The target was a TfoX/Sxy family protein from Hyphomicrobiales: MAFDDPESIRELFSAFGTVSVRRMFGGHGVFADGLMFALESDGELFLKADDLTIPKLAAENSEPFVYKAKGREVALSYWKLPERLYDEPDDFAGFAREAFGAAQRAVRMKPKTKKAPKPEPKTKKQKPKRR

The starting binder was a nanobody, numbered here sequentially along its chain: QVQLVESGGGSVQAGGSLRLSCAASGNVGSIKVVGWFRQGPGKEREGVASIIPLVDRTYYTDSVKGRFTISQDNAKNTIYLQMNSLKPEDTAMYFCAGGLYYTRSPLNPSFYNYWGRGTQVTVSS

Modelled complex:
């Protein structure tokens, strides 16, 4: 069953709790407490994963979301939702909680280097100004 | 199905900064990668930076590393290119492009399907 509709995604995640589903390039992001911990791409769902959660996902025959760049295979930190869980809401909720935990750990481990400044509305070209 | 509109171009002196925006509309869920490309006078179009928005993975050509930053605002379906420490050789028409497939060459324009009309960036000495 393809899950490319936000309402269907929210319903599936209801066993975990209330989530926000946001349309994004490539699909949809799934957020709890402002933190993305799952995603939808091409109708398939993926859970944020790390070294603590991967063994349980692998035991369910899940696979990482894999992308090749510069001739190398790049494993992304999201893993396919095991097919069994679509019909197992209590088990699904457990895996979703672990994915949220992985997302929380990823935020704590990120370097505190500044990302690009948050965008300011700039509707016309503008010469740089003295500040 | 997908429309990409660049903005934020203009004229600036060397050492200055500009921020380009790429606003997308339509079936943005189909776009797997977004890239910034540029074309100078008499030159071929070249990749500058690209991003896989779902996982926030970025790529840069060597000549802009440390000076340019690609980023996203997923609430607005918008991709940004922050250009700092601009040089006259950065003068070009800058294009936003969207790719329907993940690619091993995210800075190669041949793998992109949708293109904006471009925004001019001019850096004077």
């Amino acid at each position: 069953m393809a899950f490319d509709d936000p309402e269907s995604i929210r319903e599936l995640f209801s066993a975990f709790g209330t989530v926000s589903v946001r349309r994004m390039f490539g699909g949809h992001g799934v957020f709890a407490d402002g933190l993305m911990f799952a995603l939808e791409s091409d109708g398939e769902l993926f859970l944020k994963a790390d070294d603590l959660t991967i063994p349980k996902l692998a035991a369910e025959n899940s696979e990482p979301f894999v992308y090749k760049a510069k001739g190398r295979e790049v494993a992304l930190s999201y893993w396919k939702l095991p097919e069994r869980l679509y019909d197992e809401p209590d088990d699904f909720a457990g895996f979703a909680r672990e994915a949220f935990g992985a997302a929380q750990r990823a935020v704590r481990m990120k370097p505190k280097t500044k990302k690009a400044p948050k965008p300011e509305p700039k509707t016309k070209k503008q010469k740089p100004k003295r500040r | 199905q997908v429309q990409l509109v660049e903005s934020g171009g203009g004229s600036v002196q060397a050492g200055g900064s500009l921020r380009l925006s790429c606003a997308a509309s339509g079936n943005v869920g189909s776009i797997k990668v977004v890239g910034w490309f540029r074309q100078g006078p008499g030159k071929e179009r070249e990749g500058v930076a690209s991003i896989i928005p779902l996982v926030d993975r970025t790529y840069y050509t060597d000549s802009v590393k440390g000076r340019f930053t690609i980023s996203q605002d997923n609430a607005k379906n918008t991709i940004y290119l922050q250009m700092n420490s601009l040089k006259p050789e950065d003068t070009a028409m800058y294009f936003c492009a969207g790719g329907l497939y993940y690619t091993r060459s995210p800075l190669n324009p041949s793998f992109y399907n949708y293109w904006g009309r471009g925004t001019q960036v001019t850096v004077s000495s």

All structures and effects on binding were computed, and none was tested by experiment.

## Design 1: V55F+R57L

Both mutations lay in the binder's CDR2 loop, where V55 rested on target L76 and R57 grazed target V74. As a result of V55F+R57L, predicted affinity rose sharply, and this design became the parent for further mutations.

The binder shifted, with F55 reaching target F65, V66, Y67 and L76, and L57 settling against Y67 and V74. An aromatic ring and an uncharged neighbor probably suited this largely hydrophobic patch.

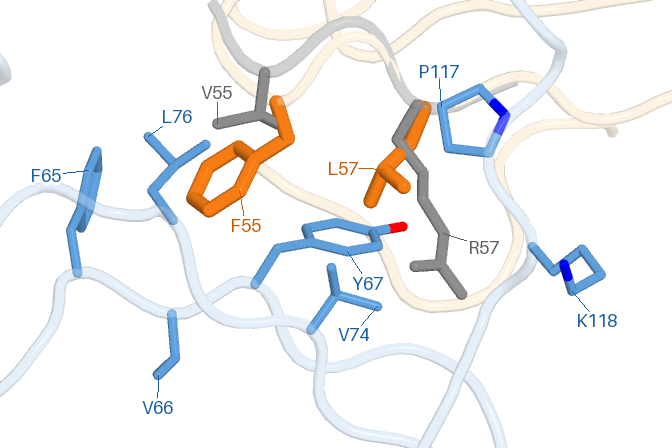
V55F+R57L near target F65, Y67, V74 and L76, with old side chains gray, new ones orange and target residues blue. In every panel, a dashed line is a polar contact in that particular model; the text counts only contacts that most of the models share.

## Design 2: L54R+Y102L

Binder L54 in CDR2 lay against target G26, and Y102 in CDR3 against target Y67. The L54R+Y102L form was predicted to perform far worse than the parent and was dropped.

R54 hydrogen-bonded to the target backbone at G26 and E40, but also met L39, F65 and L76. Burying a charge there may have cost more than those bonds repaid, although L102, still touching Y67, could share the blame.

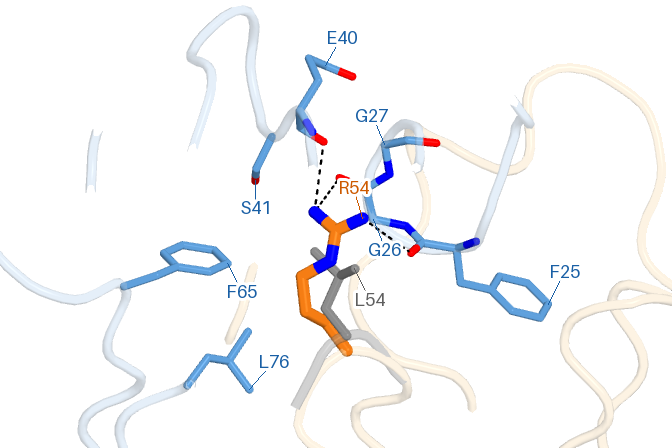
L54R near target G26, E40, F65 and L76.

## Design 3: V28M+Y102F

Binder V28 in CDR1 touched target R23 and F25, while Y102 touched target Y67. With V28M+Y102F, modeled binding went down, so the parent stayed.

M28 added contacts with target M24 and G26, and F102 with F65. However, the pose moved and binder F55 lost target V66 and Y67, which perhaps outweighed the local gains.

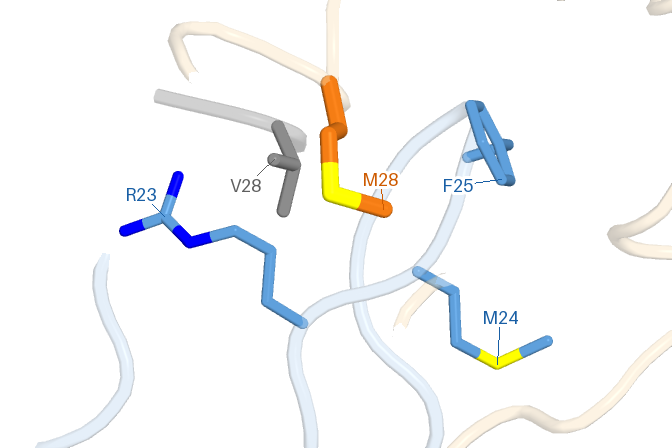
V28M beside target R23, M24 and F25.

## Design 4: L54V+L57F

In CDR2, L54 contacted target G26, and L57 contacted target Y67 and V74. L54V+L57F lowered predicted affinity steeply and was discarded.

Neither new residue could be placed reliably, so contacts could not explain the loss.

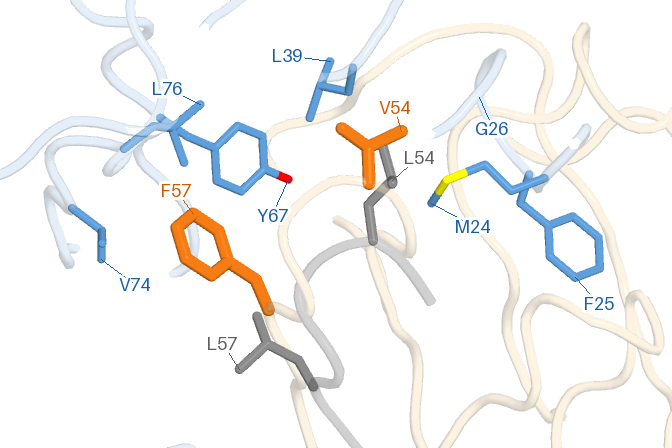
L54V+L57F with target G26, L39, Y67 and V74.

## Design 5: F55D+R104T

Binder F55 covered the target patch around F65, while R104 in CDR3 only brushed target residues Y67 to K70. The F55D+R104T form fared far worse in the prediction, and the parent was retained.

In a shifted pose, D55 kept target L76 and hydrogen-bonded to S77 but left F65, V66 and Y67. T104 met target A69 and R72. A small, charged aspartate was probably a poor substitute for the ring.

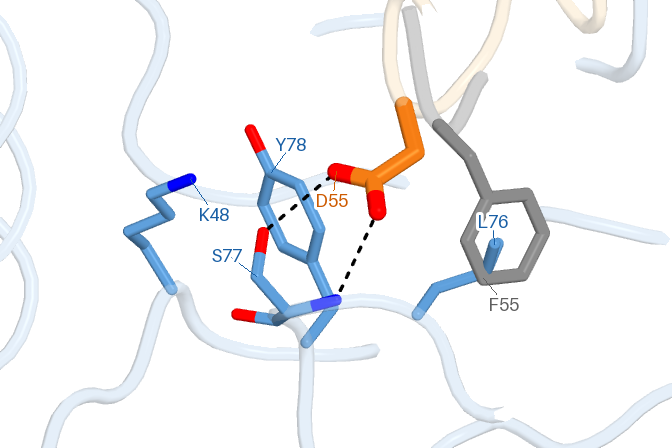
F55D near target K48, L76, S77 and Y78.

## Design 6: I52L+F55L

Binder I52 in CDR2 leaned on target Y67, part of the patch under F55. With I52L+F55L, computed binding fell far below the parent's, and neither mutation was kept.

L52 still touched target Y67, whereas L55 held F65 and L76 but lost V66 and Y67. This suggested that hydrophobicity without the ring's reach was insufficient, though I52L may have contributed.

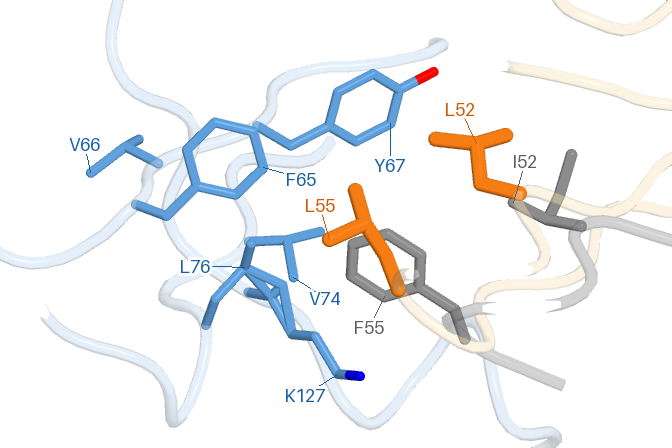
I52L+F55L beside target F65, V66, Y67 and L76.

## Design 7: L54A+T58D

Binder L54 touched target G26, while T58, also in CDR2, had no stable partner. Following L54A+T58D, predicted affinity dropped heavily, leaving the parent in place.

The binder moved, and neither new residue made a lasting target contact. Leucine's bulk may have helped seat the loop, but the added charge could also have hurt.

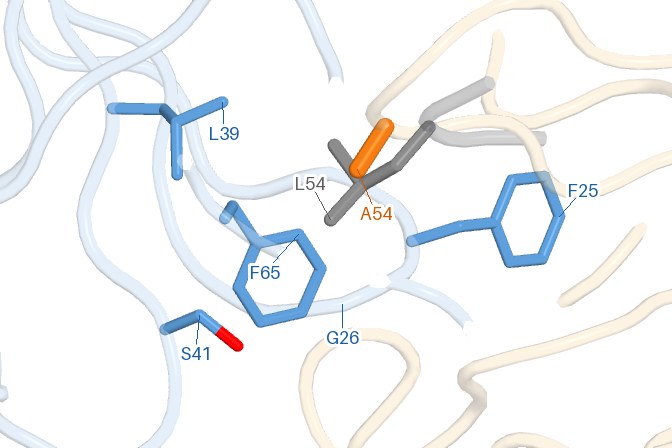
L54A with target F25, G26, L39 and F65.

## Design 8: G29Q

Binder G29 in CDR1 formed backbone-to-backbone hydrogen bonds with target G26 and G27. The G29Q form was predicted to outperform the parent and replaced it.

Q29 preserved those bonds and added packing against target R23, G27 and H28. The gain belonged to this mutation alone, and likely came from covering more surface while keeping the backbone pairing.

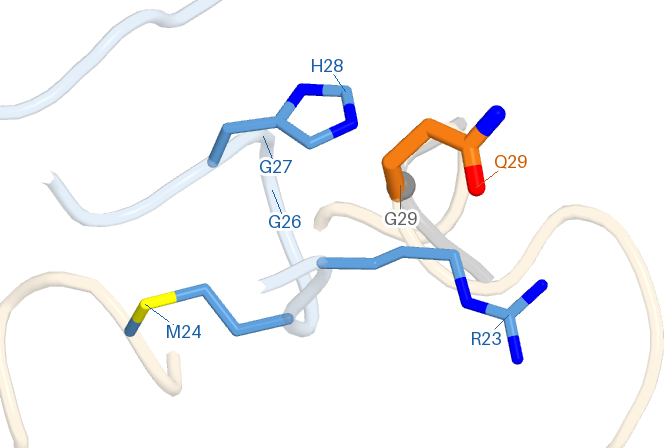
G29Q beside target R23, G26, G27 and H28.

## Design 9: I52F

Binder I52 sat against target Y67. With I52F on the binder, modeled binding was down relative to the parent, so isoleucine stayed.

F52 touched the same tyrosine and found no new partner. The contacts gave no clear explanation, though the larger ring may have fitted less comfortably.

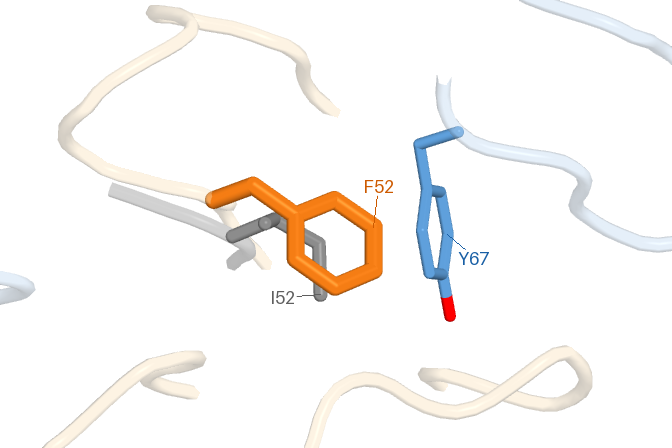
I52F next to target Y67.

## Design 10: Y59I+R104L

Binder Y59 in CDR2 skimmed target Y67 and A69, and R104 lay along target K68 and A69. As a result of Y59I+R104L, expected affinity decreased, and the pair was set aside.

I59 had no persistent contact, while L104 met target Y67, R72 and V74 in an altered pose. These new contacts apparently did not make up for what tyrosine or arginine had supplied.

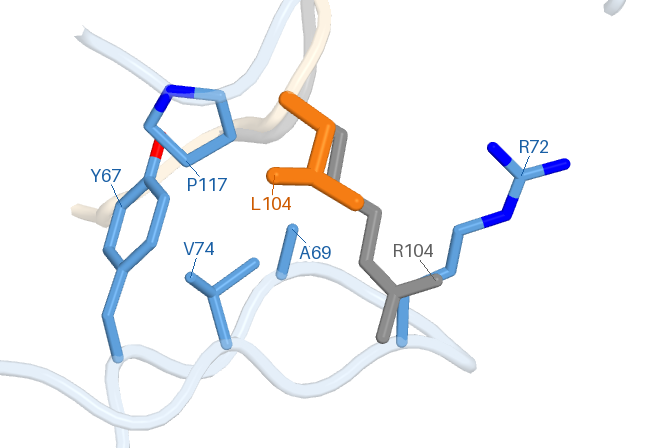
R104L near target Y67, A69, R72 and V74.

## Design 11: K32Y+L54S

Binder K32 in CDR1 formed a salt bridge with target D42, and L54 touched target G26 and F65. The K32Y+L54S form was predicted to bind far more weakly than the parent and went no further.

Y32 met target G26 and hydrogen-bonded to the D42 backbone, while S54 bonded to the F25 backbone. These bonds probably could not replace the charge pair and the leucine packing, whose separate contributions remained unresolved.

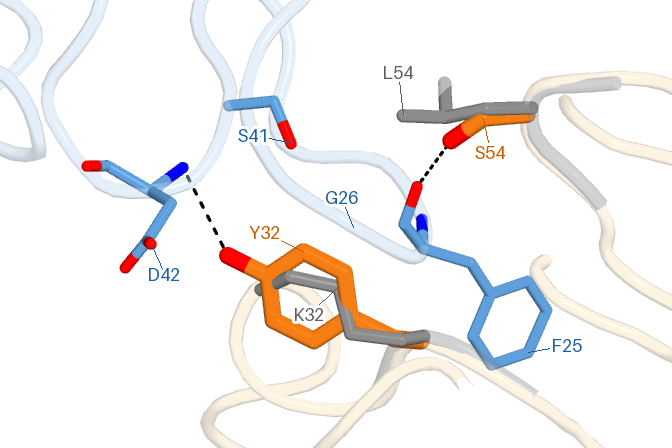
K32Y+L54S with target F25, G26, S41 and D42.

## Design 12: F55V

This mutation restored the starting valine where F55 spanned target F65, V66, Y67 and L76. F55V cut predicted affinity sharply, so phenylalanine was kept.

The pose shifted, and V55 reached only target F65 and L76. This single change isolated the importance of F55, most likely because its ring extended across the patch.

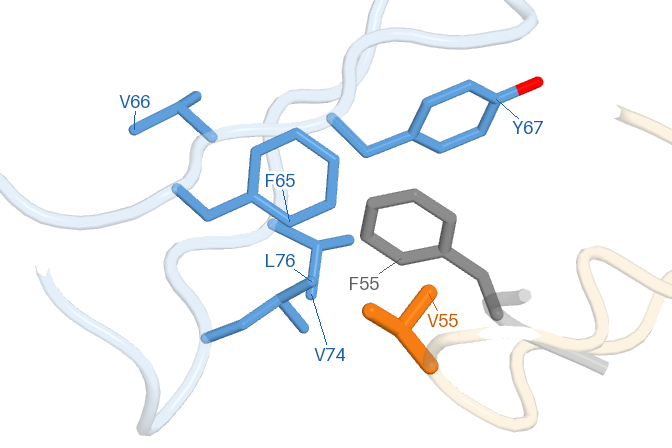
F55V beside target F65, V66, Y67 and L76.

## Design 13: V28M+F55L

Binder V28 contacted target R23 and F25, and F55 occupied its hydrophobic patch. With V28M+F55L, computed binding was far below that of the parent, which stood.

M28 added target M24, but L55 again lost V66 and Y67, and binder framework residue N77 came away from target F25. Given Design 12, removing the ring was the likelier cause.

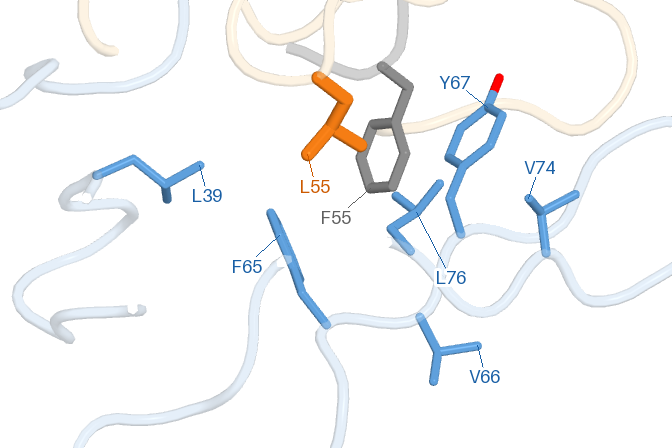
F55L near target F65, V66, Y67 and L76.

## Design 14: I31A+T103Y

Binder I31 in CDR1 touched target F25 and paired its backbone with G26, while the backbone of T103 in CDR3 hydrogen-bonded to target Y67. The I31A+T103Y form performed better in the prediction and became the parent.

A31 kept isoleucine's contacts, and Y103 lay against target Y67 and hydrogen-bonded to the V66 backbone. As the pose adjusted, binder Y102 bonded to target S41, binder N77 traded F25 for the R23 backbone, and binder Q29 lost its bond to G27. The new tyrosine plausibly helped, but neither mutation was tried alone.

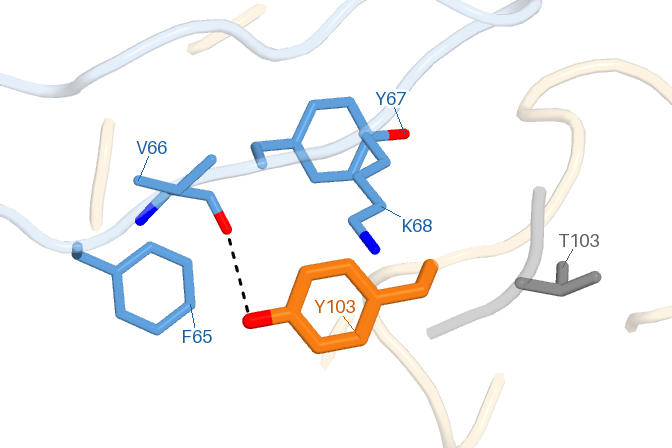
T103Y beside target F65, V66, Y67 and K68.

## Design 15: Q29G+V33A

Binder Q29 rested on target R23 and G27 and bonded to G26, whereas V33 in CDR1 had no regular target contact. Predicted affinity decreased with Q29G+V33A, and the parent remained.

The pose changed, and G29 retained only the backbone bond. Lost glutamine packing would agree with Design 8, although V33A might also have unsettled the loop.

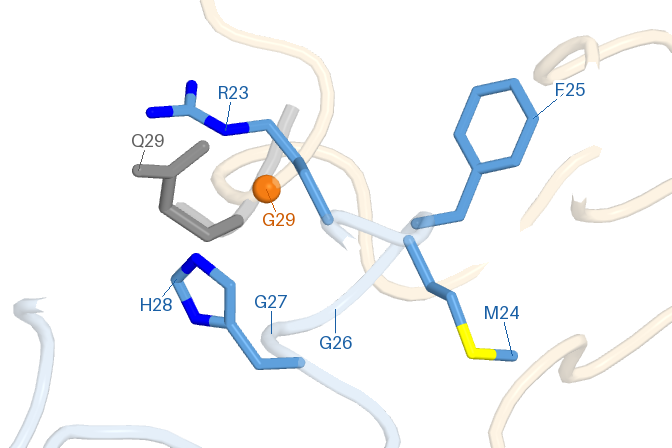
Q29G near target R23, G26 and G27.

## Design 16: Q29Y+Y103T

Binder Q29 engaged target R23, G26 and G27, and Y103 engaged target V66 and Y67. The Q29Y+Y103T form was predicted to do far worse than the parent and was not adopted.

Y29 kept target G26 and G27 but lost R23, and T103 made only a backbone bond to Y67. In the shifted pose, binder L57 also left Y67 and binder K32 left G26. Thinner packing in both regions may explain the size of the loss.

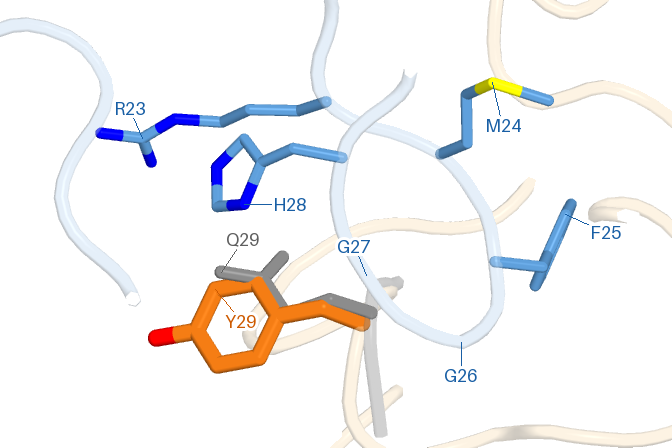
Q29Y near target R23, G26 and G27.

## What the predictions favored

The best design was Design 14, which carried G29Q+I31A+V55F+R57L+T103Y. Its interface was modeled with confidence, and its predicted binding was far better than the starting nanobody's.

Its sequence was: QVQLVESGGGSVQAGGSLRLSCAASGNVQSAKVVGWFRQGPGKEREGVASIIPLFDLTYYTDSVKGRFTISQDNAKNTIYLQMNSLKPEDTAMYFCAGGLYYYRSPLNPSFYNYWGRGTQVTVSS

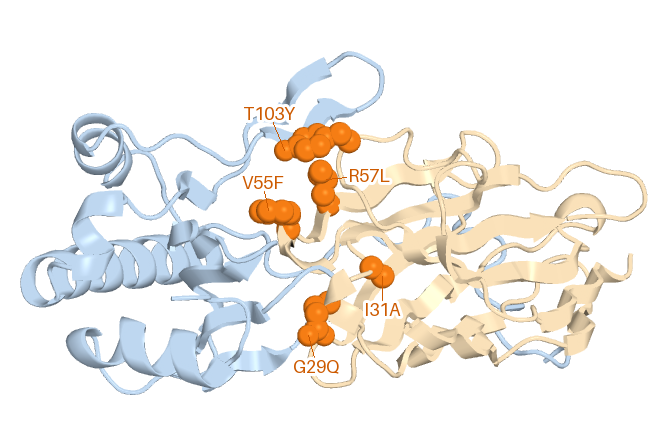
The final complex, with the target pale blue, the binder pale orange and side chains that differ from the start as orange spheres.

At the target's F65, Y67 and L76 patch, the predictions favored broad hydrophobic coverage. The clearest preference was phenylalanine at binder position 55, which finally contacted target L39, F65, L76 and Y78. Binder I52, L57, Y59, Y102 and Y103 surrounded target Y67. Extra bulk did not always help, since isoleucine beat phenylalanine at 52.

Along target R23 to G27, they favored backbone pairing with CDR1 and glutamine at binder position 29. Small or aliphatic binder residues, including V28, A31 and V34, enclosed target F25, while binder K32 supplied a positive charge for target D42.

The predictions argued against smaller or charged side chains at 55, and against giving up nonpolar packing for hydrogen bonds. They also favored keeping leucine at 54, where arginine, valine, alanine and serine each appeared in a much poorer design, though always alongside another mutation.